Side chains at the interface of an antibody and a Malus Copia-like protein

The target was a retrotransposon Copia-like N-terminal domain-containing protein from Malus, possibly a single domain of it: MASSSSSAAPSVTNFLTIKLDRNNYPLWRAQFLPLLRSRNLLSYVTGETQCSSAFLLDDNGKFTDKVNPLNNEWIQTDQMILSWITSSLTPKVLATIVNKIDSASAWSSNLN

The starting binder was an antibody Fv, numbered sequentially along each chain: VH: QVQLVQSGAELKKPGASVKLSCKASGYRFIFSTFSWVKQATGQGLEWIGEIVPFFGFIYYNEKFKGRATLTADKSTSTAYMELRSLRSEDSAVYFCARSNAFEPEPIWGTGTTVTVSS VL: DIQMTQSPSSLSASVGDRVTITCKASDHINGLLAWYQQKPGQAPRLLISGDFILATGVPSRFSGSGTGKDYTLTISSLQPEDFATYYCQQENYYPWTFGGGTKVEIK

Folding the sequences together gives this model.
Amino acid sequence: MASSSSSAAPSVTNFLTIKLDRNNYPLWRAQFLPLLRSRNLLSYVTGETQCSSAFLLDDNGKFTDKVNPLNNEWIQTDQMILSWITSSLTPKVLATIVNKIDSASAWSSNLN
Amino acid sequence: QVQLVQSGAELKKPGASVKLSCKASGYRFIFSTFSWVKQATGQGLEWIGEIVPFFGFIYYNEKFKGRATLTADKSTSTAYMELRSLRSEDSAVYFCARSNAFEPEPIWGTGTTVTVSS
Amino acid sequence: DIQMTQSPSSLSASVGDRVTITCKASDHINGLLAWYQQKPGQAPRLLISGDFILATGVPSRFSGSGTGKDYTLTISSLQPEDFATYYCQQENYYPWTFGGGTKVEIK
């Protein structure tokens, strides 16, 4: 069951207390390791969990018209991780990458 | 499998420049830090610098600042290190290493040998 | 810059010996020190990351310890495959400086 203290359970913001600037990058990245481990998400950032195809394949390896639910789950997980990253940035750093976040989402979905 | 492929060996004259590449495959570029390390023949390891391409952070060892330039190309998942005004002391193997921003254990390239001779 | 003074510069030891290598930092580095092993013609291999965590696939005979400025790599029982050069690297302040290295030769 969910813990009876789920209202007291750590939120993502309890793991992301360091807001990124140029001077604290190593500490900022280090705060994510416990968060990713606690949610079994390390494989998404290491690349071991790759984006599945948007449509299911038949036995001959051809795409069907059937949506692959694993692709949607991958995208949702990827976007959640990106939201944690963006929520842990100072406004100054966020402003410098806002166009890259859009591009990163696109390349995550269409990785060559 | 995650792989780092470094560019081939370089033979240069003093005063020239060299641009080394380090291509990562099978990996998410957004979460990468690329580090560059020098090792002259029979010598120890010397950290040159690192680039965090997603945020545009670049950090240099002061000994190389002004001569070294780190860049990255997101579209090709390639990190670059350019070293200008080459001297004989720059003859070395140059390693790149890629680490995940959230898991610090690096993957190393096999190195690129640069030879500077008059 | 934080200077890393590594000692000894070389040592010879027999299989089964306990080997100790030290690094002294010129300023406090708060346990943010890595140890690398390098064999001739190869890239460095991470042995121990900050807070003395063994890297993936590293045998338990390797351990790290230290506080403040003084850090030690210990190989509890030297094996033939441990012939290599070992480097410390501090990761507390940029630039991430390496020690000068310790060459371990097996008798």

The site was mostly helical. Heavy-chain F55 and F57 lay against a patch around target L20 and Y25, while heavy-chain F102 sat among target W28, F32, L36, V45 and I85. Heavy-chain R28 formed a salt bridge with target D78, and light-chain Y94 and W96 rested on target P26. All structures and binding effects here were computed, and none was tested experimentally. Each step was compared with the baseline, the best design up to that point.

The first step, heavy-chain F29M, F57H and I58E, gave a large predicted loss. F57 had covered target L20, D21, R22 and Y25, whereas the other two had little or no contact. The variant could not be placed reliably, but histidine may have been too polar for that patch.

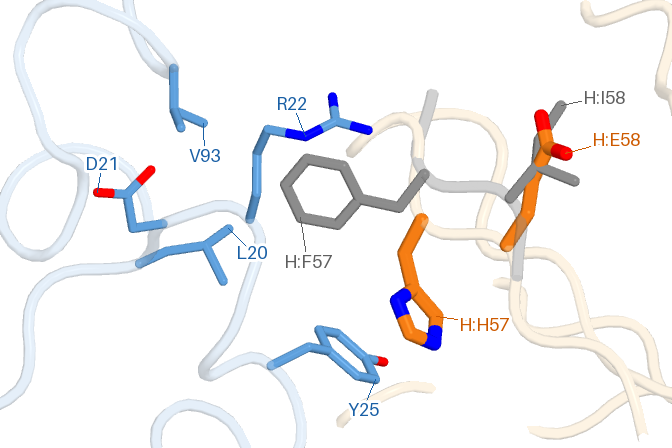
Heavy-chain F57H and I58E near target L20, R22 and Y25, with old side chains gray, new ones orange and target residues blue. Dashes in these pictures mark polar contacts in a single prediction; the text follows the consensus of the predictions, so the two can differ.

With heavy-chain I30L and I58V, computed binding held level, and the baseline stayed. Leucine leaned on target W107 as isoleucine had, and position 58 still only grazed target R22. Similar aliphatic side chains apparently did similar jobs.

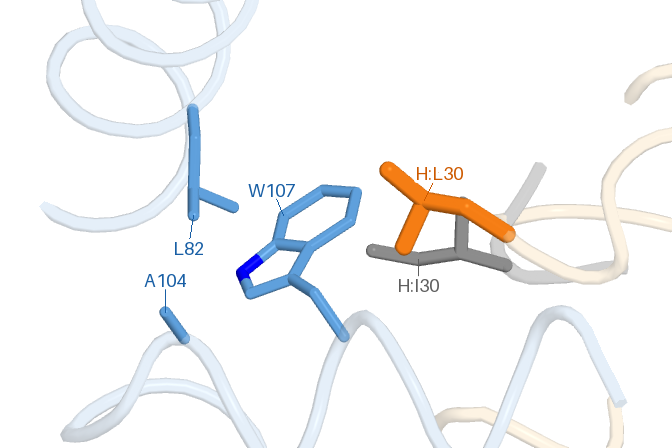
Heavy-chain I30L beside target L82, A104 and W107.

Heavy-chain I30T, F57W and A101L scored below the baseline. Threonine brought polarity to the position beside target W107, tryptophan enlarged the ring near target Y25, and leucine replaced an alanine close to target Y25 and R29. Crowding was plausible, though the new arrangement was uncertain.

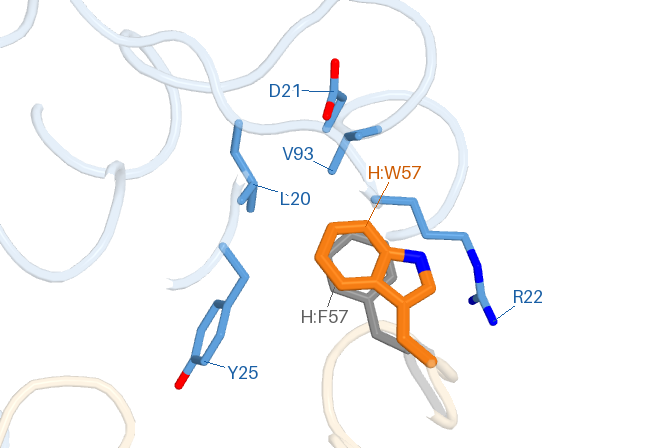
Heavy-chain F57W with target L20, R22 and Y25.

Next came heavy-chain F54M, F57L, Y59F and S99L, and the modelled interaction got much weaker. No dependable complex emerged. The substitutions removed the rings that had met target I97 and Y25, along with the Y59 hydroxyl, which had hydrogen-bonded to the backbone of target R22. Any of these could have mattered.

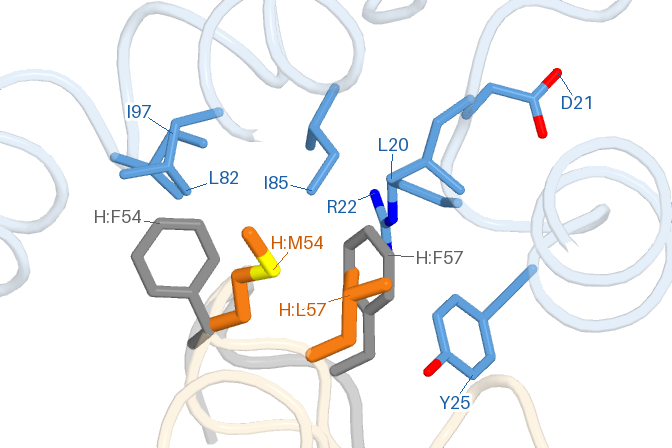
Heavy-chain F54M and F57L among target L20, Y25, I85 and I97.

Heavy-chain R28E, I30V and F55Y sent computed binding sharply down. The new contacts were unresolved, but glutamate might have repelled target D78, the arginine's former partner. Tyrosine also added a hydroxyl where F55 had met target L89, V93 and I97, and burying an unpaired polar group is usually costly.

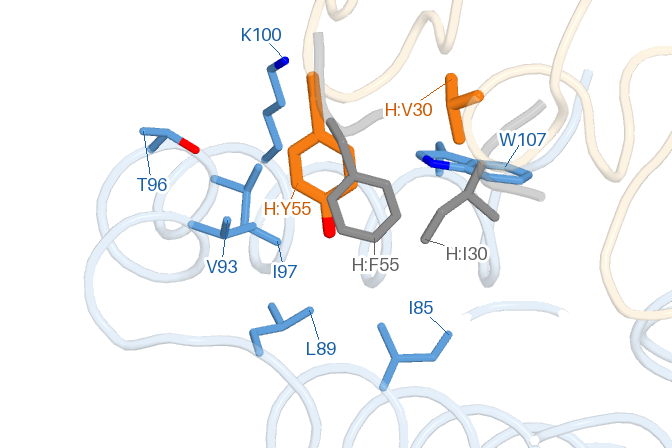
Heavy-chain F55Y and I30V, overlaid on the earlier pose, with target L89, I97 and W107.

Heavy-chain R28K and N100G scored about the same as the baseline and were not kept. Lysine gave up the salt bridge to target D78 and the contacts with target Y44 and W74, while glycine lost a hydrogen bond to the backbone of target V45. Those interactions therefore seemed dispensable here.

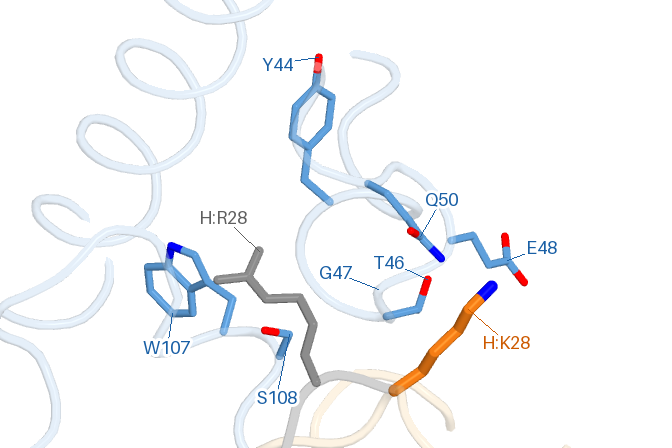
Heavy-chain R28K near target Y44, T46 and G47.

A large predicted loss followed heavy-chain Y27R, R28K, F29L and Y59R. Y27 had only brushed target T46 and L111, F29 had no stable contact, and R28K had just been tolerated. That cast suspicion on replacing Y59, the hydrogen-bond partner of target R22, but there was no trustworthy geometry to check.

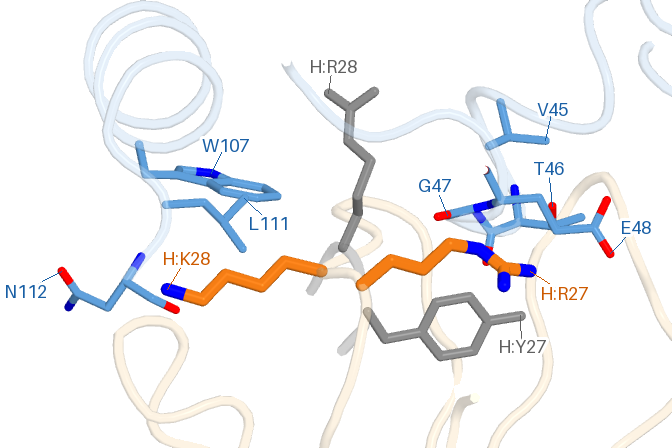
Heavy-chain R28K and Y27R, overlaid on the earlier pose, with target T46, W107 and L111.

Heavy-chain F57E with light-chain Y94I scored far below the baseline. Both removed aromatic rings, one from the patch around target L20 and Y25, the other from target P26. The binder's placement became unclear; a charged glutamate was probably a poor replacement for a nonpolar ring.

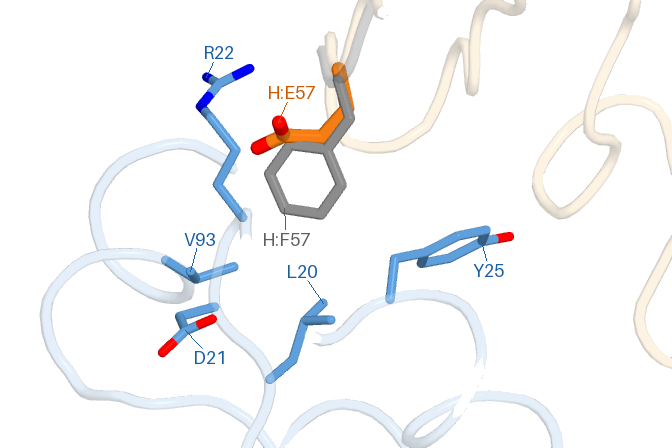
Heavy-chain F57E, overlaid on the earlier pose, with target L20, D21 and Y25.

After heavy-chain F31Y, F54Y and F102M, computed binding went down steeply. All three phenylalanines had touched nonpolar surface, including target V45, I85 and I97. Added hydroxyls or a flexible methionine might have suited it poorly, but without a credible structure the cause stayed open.

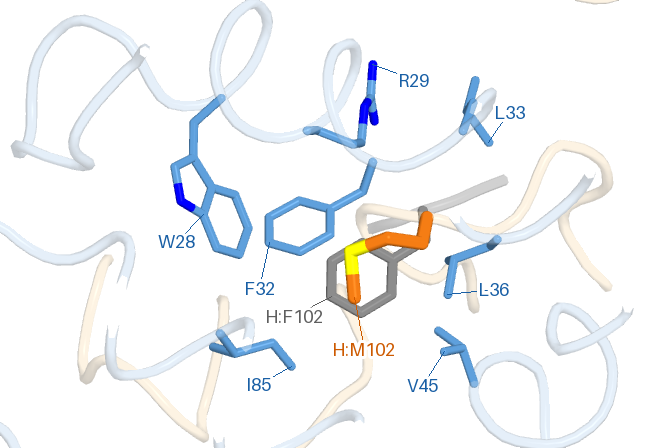
Heavy-chain F102M among target W28, F32, L36 and V45.

Heavy-chain T33F and F54I made the modelled interaction far weaker. T33 had hydrogen-bonded to target Y25, and F54 had lain against target I97 and K100. A bulky ring at position 33 may not have fitted, though the resulting contacts could not be established.

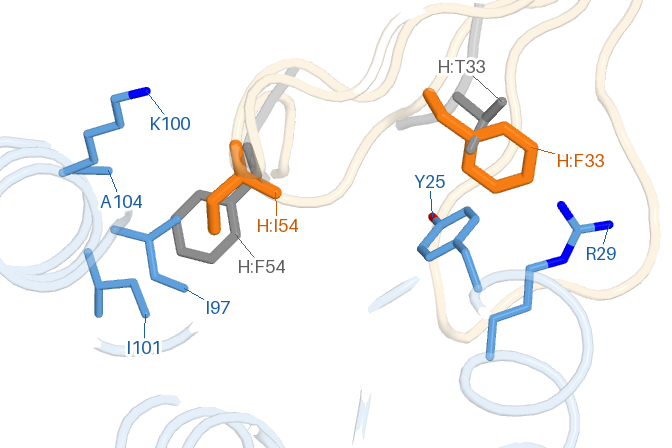
Heavy-chain F54I and T33F with target Y25, I97 and K100.

The step combining heavy-chain Y27S, F54Q, F55V and N100Q produced a large predicted loss. It removed three rings and left the docking uncertain. Valine was probably too short to span the surface F55 had covered, from target L20 and W28 across to I97.

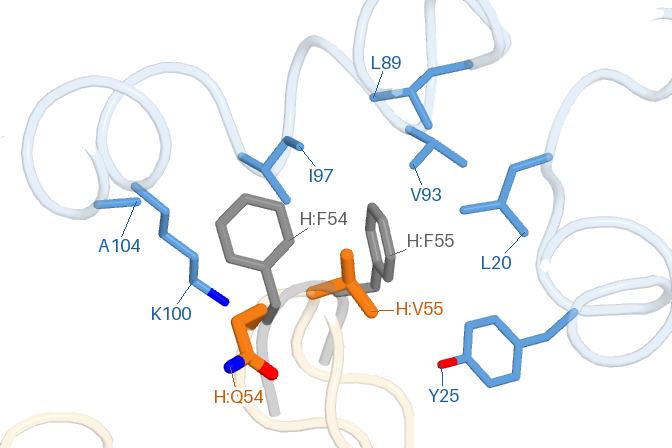
Heavy-chain F55V and F54Q, overlaid on the earlier pose, with target L20, V93 and I97.

Heavy-chain F57Y and Y59F scored far below the baseline. In effect, a hydroxyl left position 59, where it had bonded to the backbone of target R22, and appeared on the ring beside target L20. Either change could have been responsible, and no reliable complex was available to separate them.

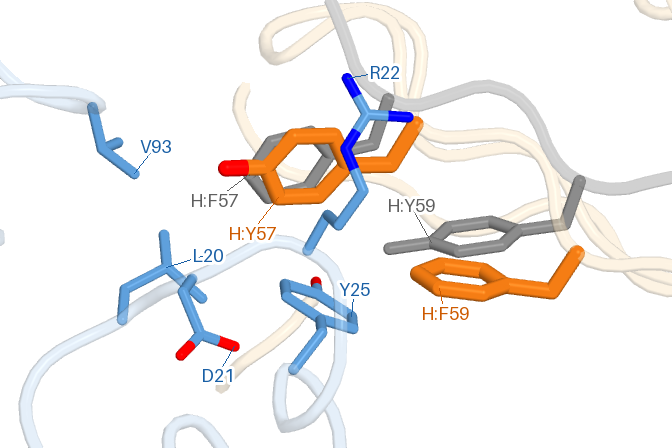
Heavy-chain F57Y and Y59F near target L20, R22 and Y25.

Light-chain E91Y and W96F gave a predicted gain and became the baseline. E91 had made no lasting contact, whereas tyrosine lightly touched target P26 and R29. Phenylalanine preserved the contact that W96 had made with target P26. Aromatic rings pair well with proline, which may have helped, although these modest contact changes explained little.

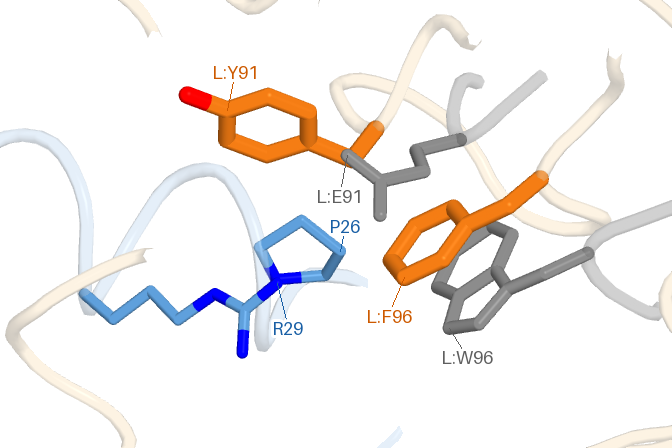
Light-chain W96F and E91Y beside target P26 and R29.

On that baseline, heavy-chain F31L and E103D with light-chain I53R left computed binding essentially unchanged, and were not retained. Leucine kept target I85 but lost V45 and W107, and position 103 still skimmed target T46. The arginine lay against target R37, where repulsion between like charges may have offset the added contact.

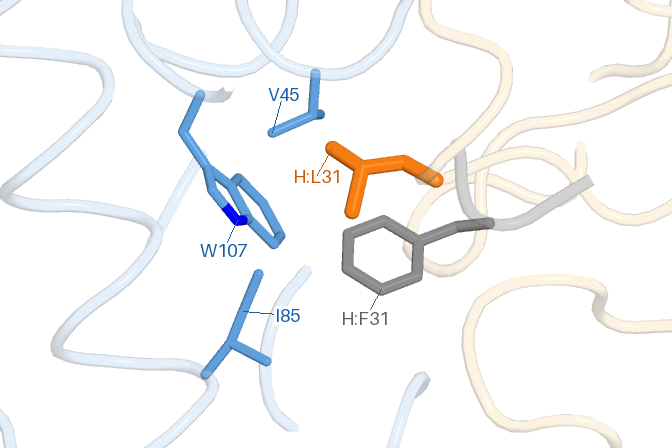
Heavy-chain F31L with target V45, I85 and W107.

With heavy-chain T33V, F102L and E103D plus light-chain N92V, the modelled interaction got stronger, and all four were carried forward. Heavy-chain L102 kept target W28, F32, L36 and V45 and reached I85, which F102 no longer engaged in this baseline. Heavy-chain D103 settled against target L33 and L42, while V33 remained marginal. Light-chain V92 turned a glancing touch on target L27 into nonpolar packing.

Nearby, heavy-chain N100 and P104 gained packing against target V45 and R29 respectively, and the heavy-chain A101 backbone hydrogen-bonded to target Y25, although heavy-chain F54 lost contact with target W107. The CDR-H3 loop may have seated better as a whole, but no single substitution could take the credit.

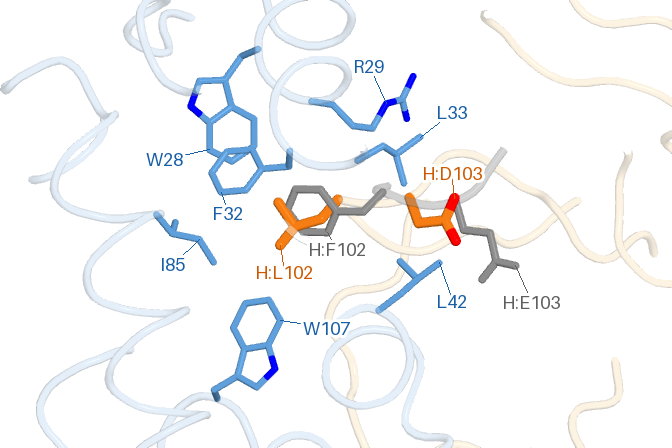
Heavy-chain F102L and E103D among target W28, F32, L33 and L42.

Heavy-chain F31L, P53L and F54L scored above that baseline and were kept. Position 31 traded target W107 for a faint touch on V45. Position 54 lost its packing against target I97 and K100, yet the backbones of positions 53 and 54 still hydrogen-bonded to that lysine. Meanwhile, heavy-chain R28 regained its salt bridge to target D78 and met target N110, and heavy-chain I30 reached target K100. Since the substituted residues gained no packing, the benefit may have come from their neighbours shifting.

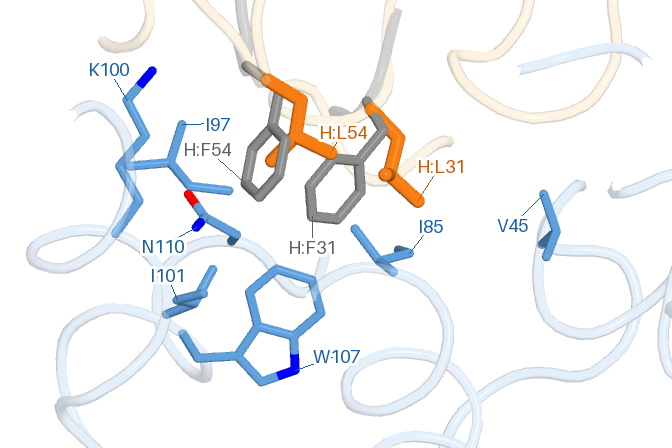
Heavy-chain F54L and F31L with target V45, I97, K100 and W107.

That design was the best overall, scoring far above the start, with moderate confidence in its predicted interface. It carried heavy-chain F31L, T33V, P53L, F54L, F102L and E103D, and light-chain E91Y, N92V and W96F.

Its sequence was: VH: QVQLVQSGAELKKPGASVKLSCKASGYRFILSVFSWVKQATGQGLEWIGEIVLLFGFIYYNEKFKGRATLTADKSTSTAYMELRSLRSEDSAVYFCARSNALDPEPIWGTGTTVTVSS VL: DIQMTQSPSSLSASVGDRVTITCKASDHINGLLAWYQQKPGQAPRLLISGDFILATGVPSRFSGSGTGKDYTLTISSLQPEDFATYYCQQYVYYPFTFGGGTKVEIK

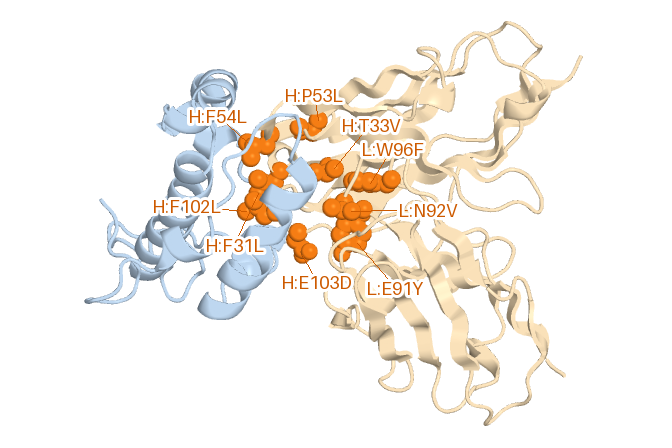
The whole final complex, with the target pale blue, the binder pale orange and side chains that differ from the start as orange spheres.

The predictions favored a largely hydrophobic interface. Phenylalanines at heavy-chain 55 and 57 covered the patch around target L20 and Y25, and leucine at heavy-chain 102 suited the cluster of target W28, F32 and L36. Light-chain rings at 94 and 96 met target P26, with a small nonpolar residue at light-chain 92 against target L27. The favored polar links included heavy-chain Y59 to the backbone of target R22, and the heavy-chain backbone at 53 and 54 to target K100.

The predictions argued against replacing heavy-chain F55, F57 or Y59, placing an acid at heavy-chain 28, or putting a large ring at heavy-chain 33. Heavy-chain 54 was less clear, since leucine accompanied a predicted gain and four other replacements accompanied losses. Every step changed several residues, so these preferences applied most securely to the combinations tried.